User: Which surface of PhnG, a phosphonate metabolism protein from Desulfobacteraceae, does this 81-residue minibinder cover?

Target: MEIKKTTRKKWMELLATASLKDLKTAQKNLNAEIDYEYIVKPETGMLMVQARADGSHSRFHLGEMSVSKCVLKVQEQYIGYAMTAGSDPAHSELAALFDGLLQTPEYHDVIKTNLINKLAEKQIKKDIKLEQEVAETRVEFFTLKRGE

Starting binder: GLTPEEKEIFEAAELAAYAFKGQLKKKGLSDSELKSLRNTVKADFRAMLRPIIEAGENSEEVEEASEEVLDKIDEIFSEEQ

Structure prediction before any mutation:
């Protein structure tokens, strides 16, 4: 089965922002023992972010961000890869597992239907709500500008 | 040349870097903040790729390919949106 890079990029983005609850539910619903081995075990690391001004003295708000990562091989063939923001190694492991499983002929369609499409729908609804909030703010701004 | 597994891991790393940048943007990081993370993100990816580099029989070719991926990751985090 051939997977286009743009398709995989999209599901990797969705898996990375998905809730741990949704990923755990999807794993349970597979109701299957999946053969995989670690290349990089799930682990949490730290990234330093340049300090962000927030209106106070920022020495106490220097940016450190947790990152969780996992790389694994599914069925001795398919590489699953995840790097996710946050201190949640379990999330990174499941994201990597589903990235690997989505490449398998056996699990691609069921995971796309039961997890990926649902995550995409959630993201679309979230994006529409944000756009409506931004549009409402923009209308008020343009109205004030014209009255000036 | 590179084994099929090595090629897949390097491709996956590039895609994971794009996905990770997307997550950081959704968390509110600016292009400037993303650019400031370049070296730290590259170091994390280098550490994740090191076991593969050390296992490869053609270590010079694997090391060269890994540096190409790391340069691509640097470019990804330098891009403006």
């Amino acid at each position: 089965m051939e997977i286009k890079k743009t398709t995989r990029k999209k599901w990797m983005e969705l898996l990375a922002t998905a809730s741990l609850k949704d990923l755990k539910t999807a794993q349970k619903n597979l109701n299957a023992e999946i053969d995989y081995e670690y290349i990089v075990k799930p682990e949490t690391g730290m990234l330093m972010v340049q300090a962000r001004a927030d209106g106070s003295h920022s020495r106490f708000h220097l940016g450190e961000m947790s990152v969780s990562k996992c790389v694994l091989k599914v069925q001795e063939q398919y590489i699953g890869y995840a790097m996710t923001a946050g201190s949640d190694p379990a999330h990174s492991e499941l994201a990597a597992l589903f990235d690997g499983l989505l490449q398998t002929p056996e699990y691609h369609d069921v995971i796309k239907t039961n997890l990926i499409n649902k995550l995409a729908e959630k993201q679309i609804k979230k994006d529409i709500k944000l756009e409506q909030e931004v549009a409402e703010t923009r209308v008020e701004f343009f109205t004030l500008k014209r009255g000036e | 040349g590179l084994t099929p597994e090595e090629k897949e891991i390097f491709e996956a790393a590039e895609l994971a870097a794009y996905a990770f940048k997307g997550q950081l943007k959704k968390k509110g990081l600016s292009d400037s903040e993303l650019k400031s993370l370049r070296n730290t993100v590259k170091a994390d990816f280098r550490a994740m790729l090191r076991p593969i580099i050390e296992a490869g029989e053609n270590s010079e070719e694997v090391e060269e390919a890994s540096e190409e991926v790391l340069d691509k990751i640097d470019e990804i985090f330098s891009e403006e949106q």

Model: Two binder helices cover a largely hydrophobic stretch of the target's strands, including L47, V67, I79, Y81 and M83, and reach neighbouring helical residues such as K5, M12 and E13. Every structure and effect described here is predicted, and none is measured.

User: What does the replacement K26R do to the binder?

Model: Predicted affinity is much higher. The lysine hydrogen-bonds to target Q123. Arginine keeps that bond and adds salt bridges to target E13 and D127, probably because its broad guanidinium group can span both acids. This candidate becomes the running best.

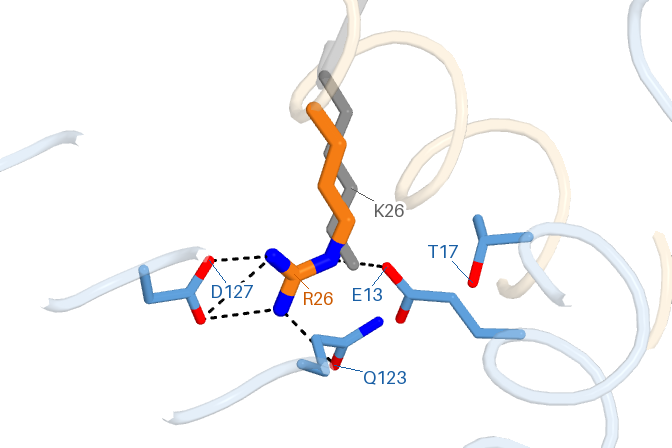
K26R, with the old side chain gray, the new one orange, and target E13, Q123 and D127 blue. The close-ups each come from a single predicted structure, whose polar contacts are dashed; a bond that most other predictions lack is treated as absent in the text.

User: Building on that, what about A13L+F20V?

Model: Predicted affinity is much lower, and no reliable pose emerges. In the running best, A13 touches target Y81, while F20 lies against target L47, V67, M83 and A85. Crowding at the first site or a cavity at the second could be responsible.

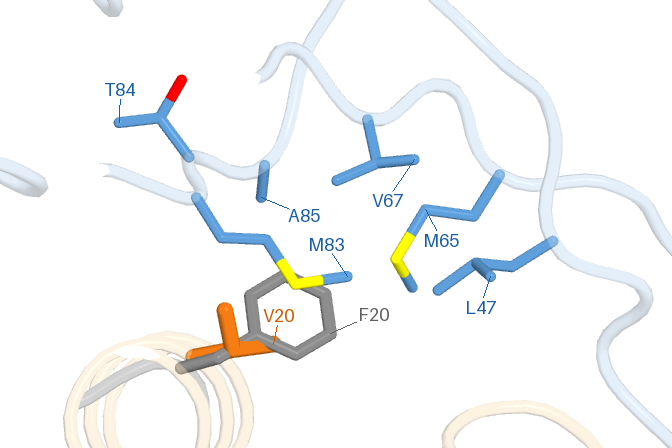
F20V laid onto the earlier pose, near target L47, V67 and M83.

User: And E11D+R26H?

Model: This pair gives much lower predicted affinity. The shorter aspartate loses contact with target K5, and histidine only grazes target E13, T17 and Q123. Losing both arginine salt bridges is a plausible cause, though neither replacement is isolated.

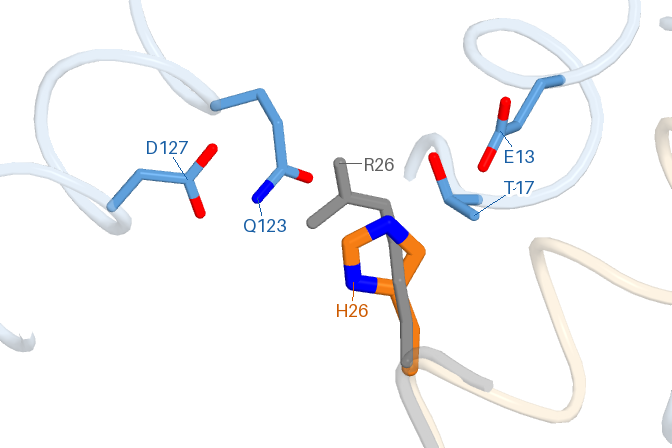
R26H beside target E13, T17, Q123 and D127.

User: How does A12M+Y18I+F20I+Q23S fare?

Model: Its predicted affinity is far lower, with no dependable pose. The original residues touch target Y81, K9 and the patch around M83, and binder Q23 hydrogen-bonds to the backbone of target A85. With all four altered, no single cause stands out.

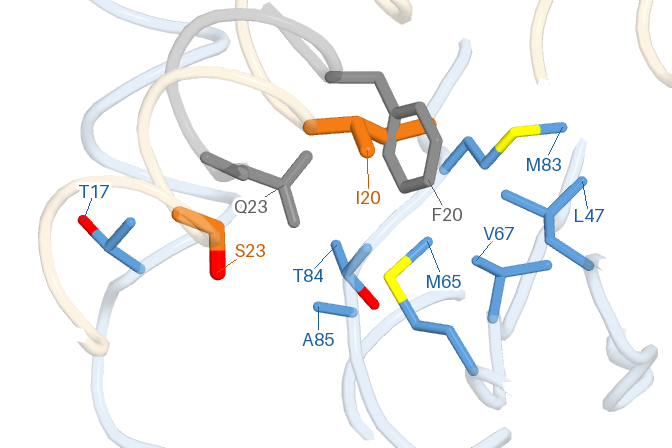
F20I+Q23S near target T17, M83, T84 and A85.

User: What happens with A13S+A16N?

Model: Predicted affinity is lower. Both alanines rest on target Y81. Serine adds a hydrogen bond to it, and asparagine one to the backbone of target M83, while binder L15 loses target M12. Burying polar groups may cost more than these bonds repay.

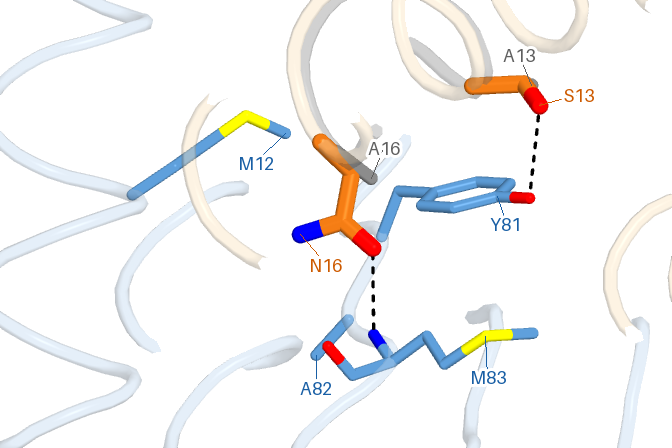
A13S+A16N beside target M12, Y81 and M83.

User: And A16S alone?

Model: Predicted affinity is about the same. Serine sits against target Y81 as alanine does, suggesting room for a hydroxyl, although binder L15 loses target M12. The running best still carries only K26R.

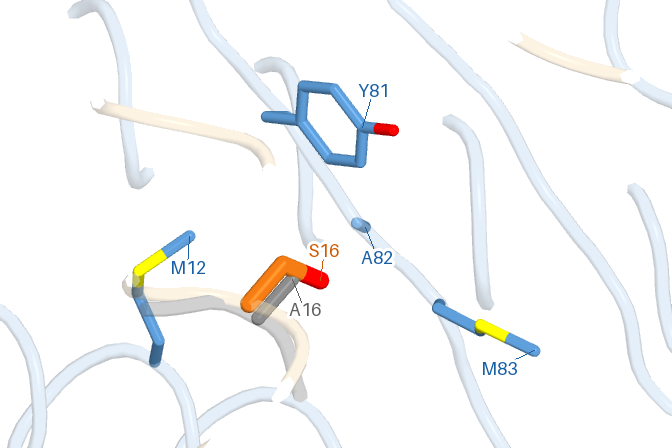
A16S near target M12, Y81 and M83.

User: What does L15F do?

Model: It makes predicted affinity much lower. Leucine nestles among target K5, R8, K9 and M12, whereas the phenylalanine candidate cannot be placed reliably. A rigid ring may fit poorly against that helix.

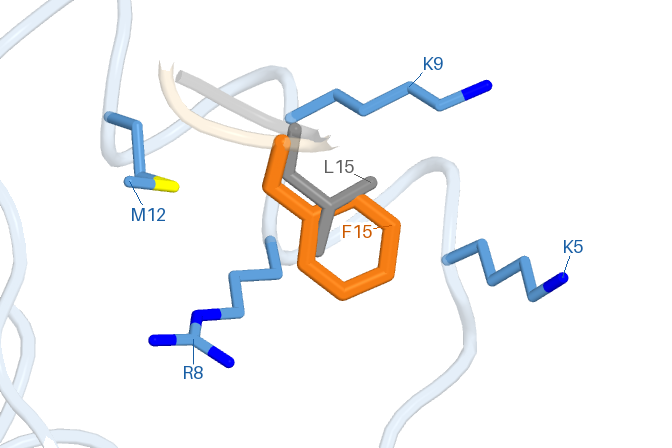
L15F among target K5, R8, K9 and M12.

User: How about A12F+D44T?

Model: Predicted affinity is far lower, and the pose is uncertain. A bulky ring replaces a methyl group against target Y81, and threonine lacks the charge that pairs D44 with target K69. Either could matter.

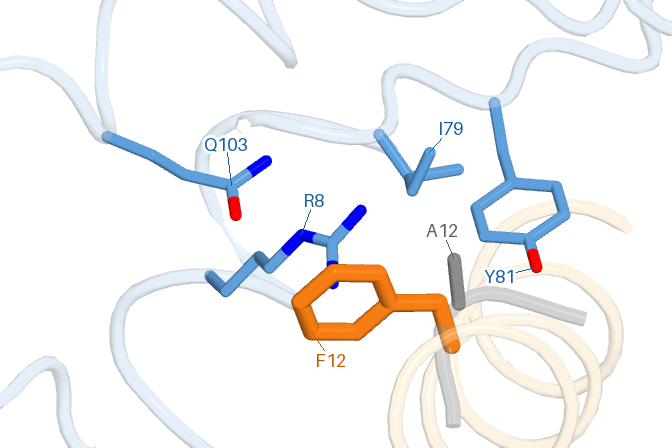
A12F near target R8, I79, Y81 and Q103.

User: What about F20V by itself?

Model: Much lower predicted affinity results. Where phenylalanine reaches target L47, V67, M83 and A85, valine retains only M83, and binder R26 loses its hydrogen bond to target Q123. Valine appears too small to fill this hydrophobic patch.

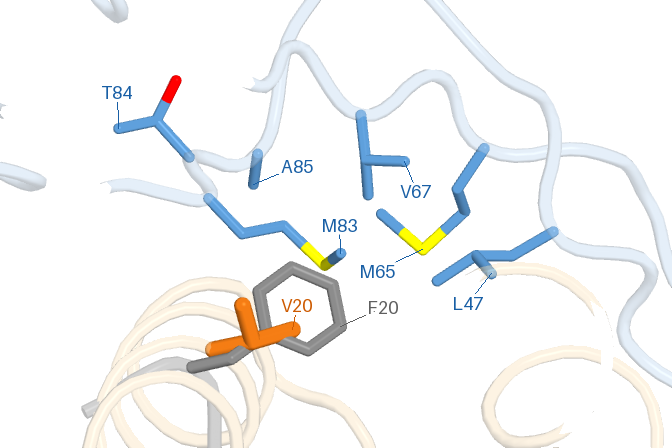
F20V facing target L47, V67, M83 and A85.

User: And A12K?

Model: Predicted affinity is much lower, without a trustworthy pose. Alanine fits against target Y81, where a long, charged side chain probably lacks room. Limited space would also fit the candidates with methionine or phenylalanine here.

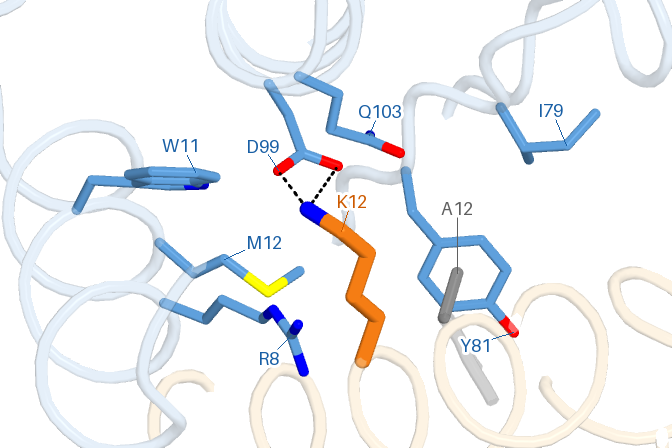
A12K among target R8, W11, M12 and Y81.

User: What comes of I52V?

Model: Predicted affinity is essentially unchanged. Isoleucine rests on target I39 and valine merely brushes it, so this contact seems to contribute little. The running best keeps isoleucine.

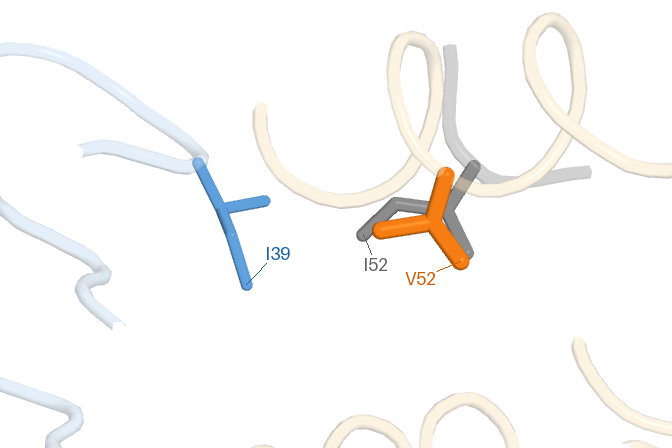
I52V beside target I39.

User: And E33Y+I52R?

Model: Here predicted affinity is lower. E33 has no stable partner, and tyrosine only skims the target around Q50, while arginine gives up target I39. The pose shifts, bringing binder R26 near target K10 and binder D44 near target E43, so repulsion between like charges may contribute.

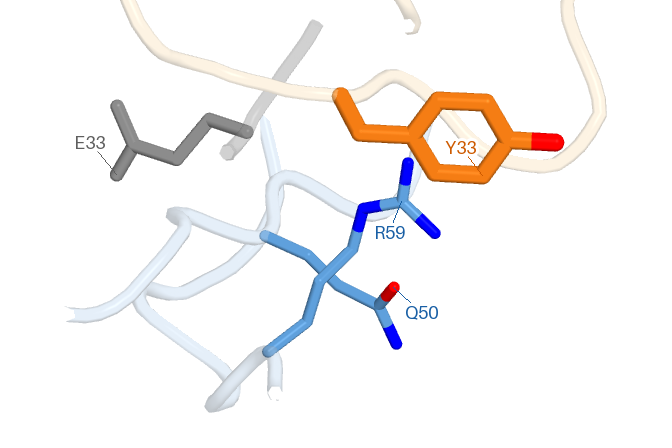
E33Y near target Q50 and R59, with the old binder laid onto the new pose.

User: How does E8Q+S36A compare?

Model: Its predicted affinity is higher. Glutamine keeps glutamate's contact with target I79 and adds hydrogen bonds to the backbone of target Q77 and I79. Alanine drops a faint contact with target Q50. An amide can donate to backbone carbonyls as a carboxylate cannot, which may explain the gain, though E8Q is not isolated. Both join K26R in the running best.

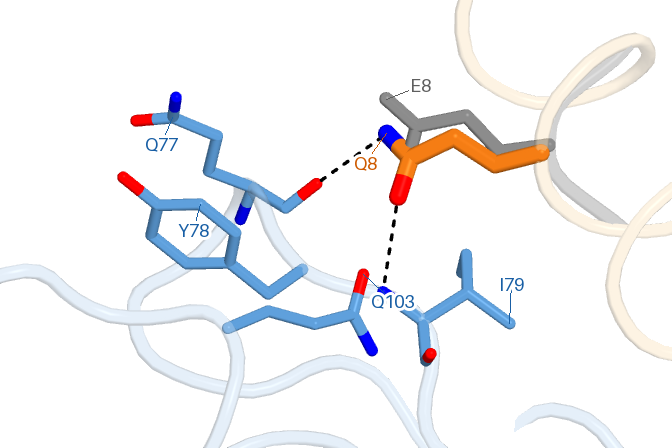
E8Q beside target Q77, Y78, I79 and Q103.

User: What about E5L+I9L+E11V+A12Q?

Model: Predicted affinity is far lower, and no pose is convincing. The replacements remove the acid paired with target K73 and alter residues touching target I39, I79, K5 and Y81. Enlarging binder A12 is one suspect among several.

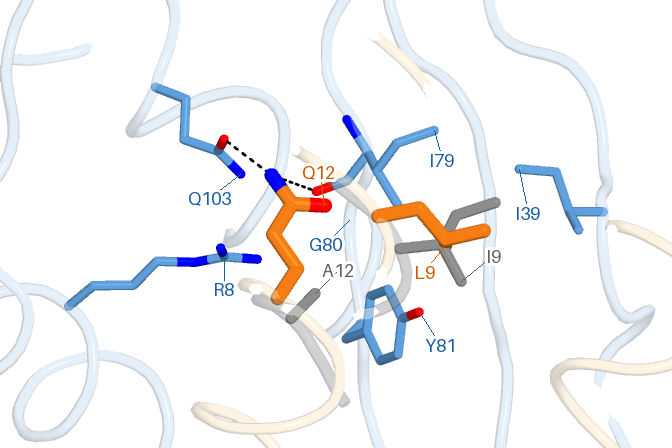
I9L+A12Q near target R8, I39, I79 and Y81.

User: And A16N on its own?

Model: Predicted affinity holds about level, so it is not kept. Beyond alanine's contact with target Y81, asparagine reaches target M12 and A82 and bonds to the M83 backbone, while some packing elsewhere is lost. This points toward A13S, or the combination, in the earlier A13S+A16N loss, although the background differs.

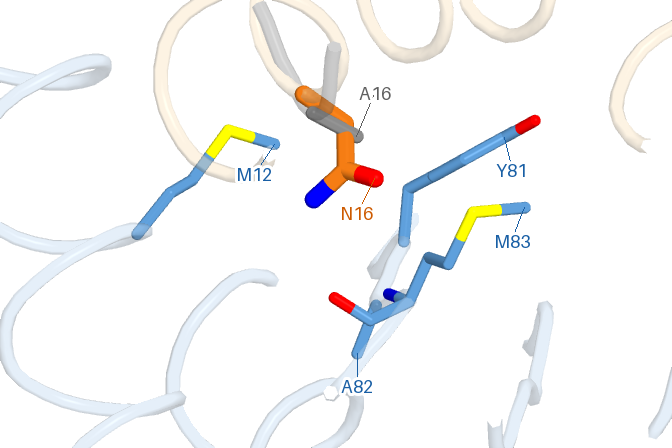
A16N beside target M12, Y81, A82 and M83.

User: What does I9Y+A16S give?

Model: About the same predicted affinity. Tyrosine extends isoleucine's contacts with target I39 and I79 to V71 and Y81, and serine stays on target Y81. Binder M48 and I52 lose target V40 and I39 respectively, perhaps offsetting that. Neither replacement is kept.

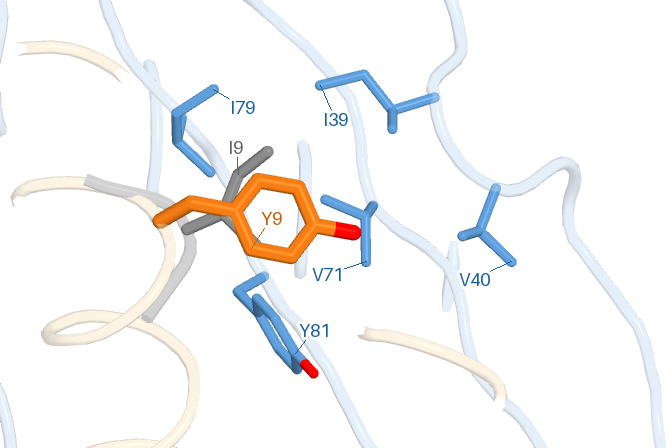
I9Y among target I39, V71, I79 and Y81.

User: How about E5R+A12N+L15P+D44E?

Model: Predicted affinity comes out much lower. Arginine turns the salt bridge with target K73 into a meeting of like charges. Asparagine gains hydrogen bonds to target R8 and I79, but binder A13 leaves target Y81. Proline still touches target R8 and K9, yet tends to disrupt helices. Glutamate preserves the bridge to target K69. Their effects cannot be separated.

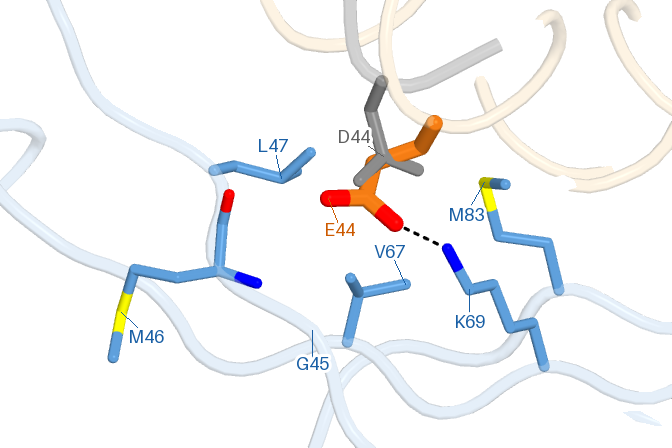
D44E near target V67, K69 and M83.

User: And A16S+L37M+T40Q+D44H?

Model: Predicted affinity is higher. Histidine trades the salt bridge with target K69 for a hydrogen bond, touches target G45 and bonds to the backbone of target M46. Glutamine keeps threonine's bond to the backbone of target M48 and adds packing against target L47 and M48. Serine gains a bond to the backbone of target M83, while methionine touches target V49 more lightly than leucine. Closer engagement of the strands may explain the gain, but the credit is shared. All four enter the running best.

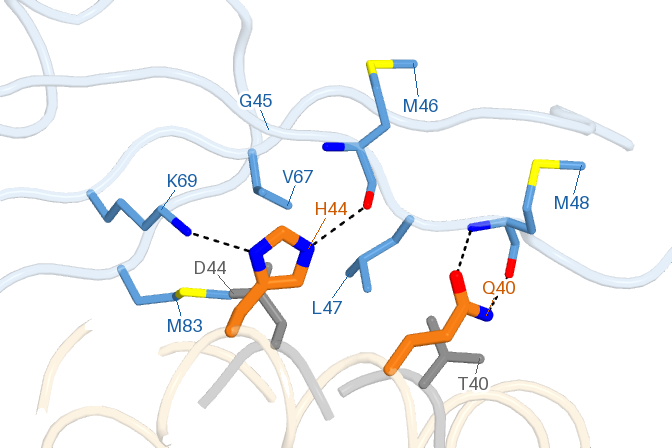
T40Q+D44H beside target M46, L47, M48 and K69.

User: What happens with S16N+S32A+H44Q+F45Y?

Model: Predicted affinity is about unchanged. Asparagine retains the bond to target M83, glutamine reproduces histidine's bonds to target M46 and K69, and tyrosine covers target Y81 and M83 like phenylalanine. Binder position 32 has no stable partner either way. The exchanges look roughly equivalent, and the running best stays.

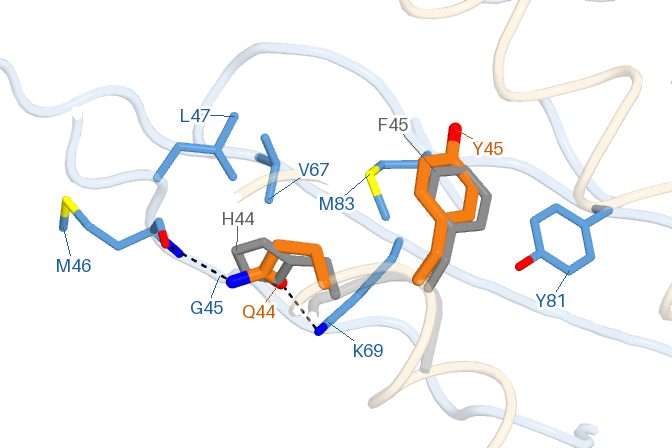
H44Q+F45Y near target M46, K69, Y81 and M83.

User: Which candidate is best overall?

Model: The one carrying E8Q+A16S+K26R+S36A+L37M+T40Q+D44H, with a confidently modelled interface and much higher predicted affinity than the start.

Final binder: GLTPEEKQIFEAAELSAYAFKGQLKRKGLSDSELKAMRNQVKAHFRAMLRPIIEAGENSEEVEEASEEVLDKIDEIFSEEQ

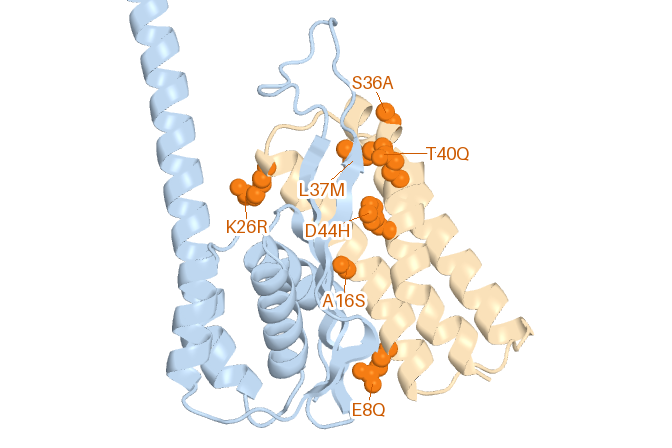
The final complex, with the target pale blue, the binder pale orange, and side chains differing from the start as orange spheres.

User: What does this target want from a binder?

Model: The predictions most clearly favor arginine at binder position 26, between target E13 and D127, and phenylalanine at 20 on the hydrophobic strands. They also favor a small alanine at 12 against target Y81 and leucine at 15 against the target's helix.

Combined replacements suggest value in side chains that hydrogen-bond to the target's backbone: glutamine at binder positions 8, 23 and 40, and histidine or glutamine at 44. Binder position 16 accepts alanine, serine or asparagine.

The predictions argue against enlarging binder A12, shrinking F20 to valine or putting phenylalanine at 15. Less directly, they discourage replacing binder A13, placing proline in the first helix, or setting a positive charge beside target K73.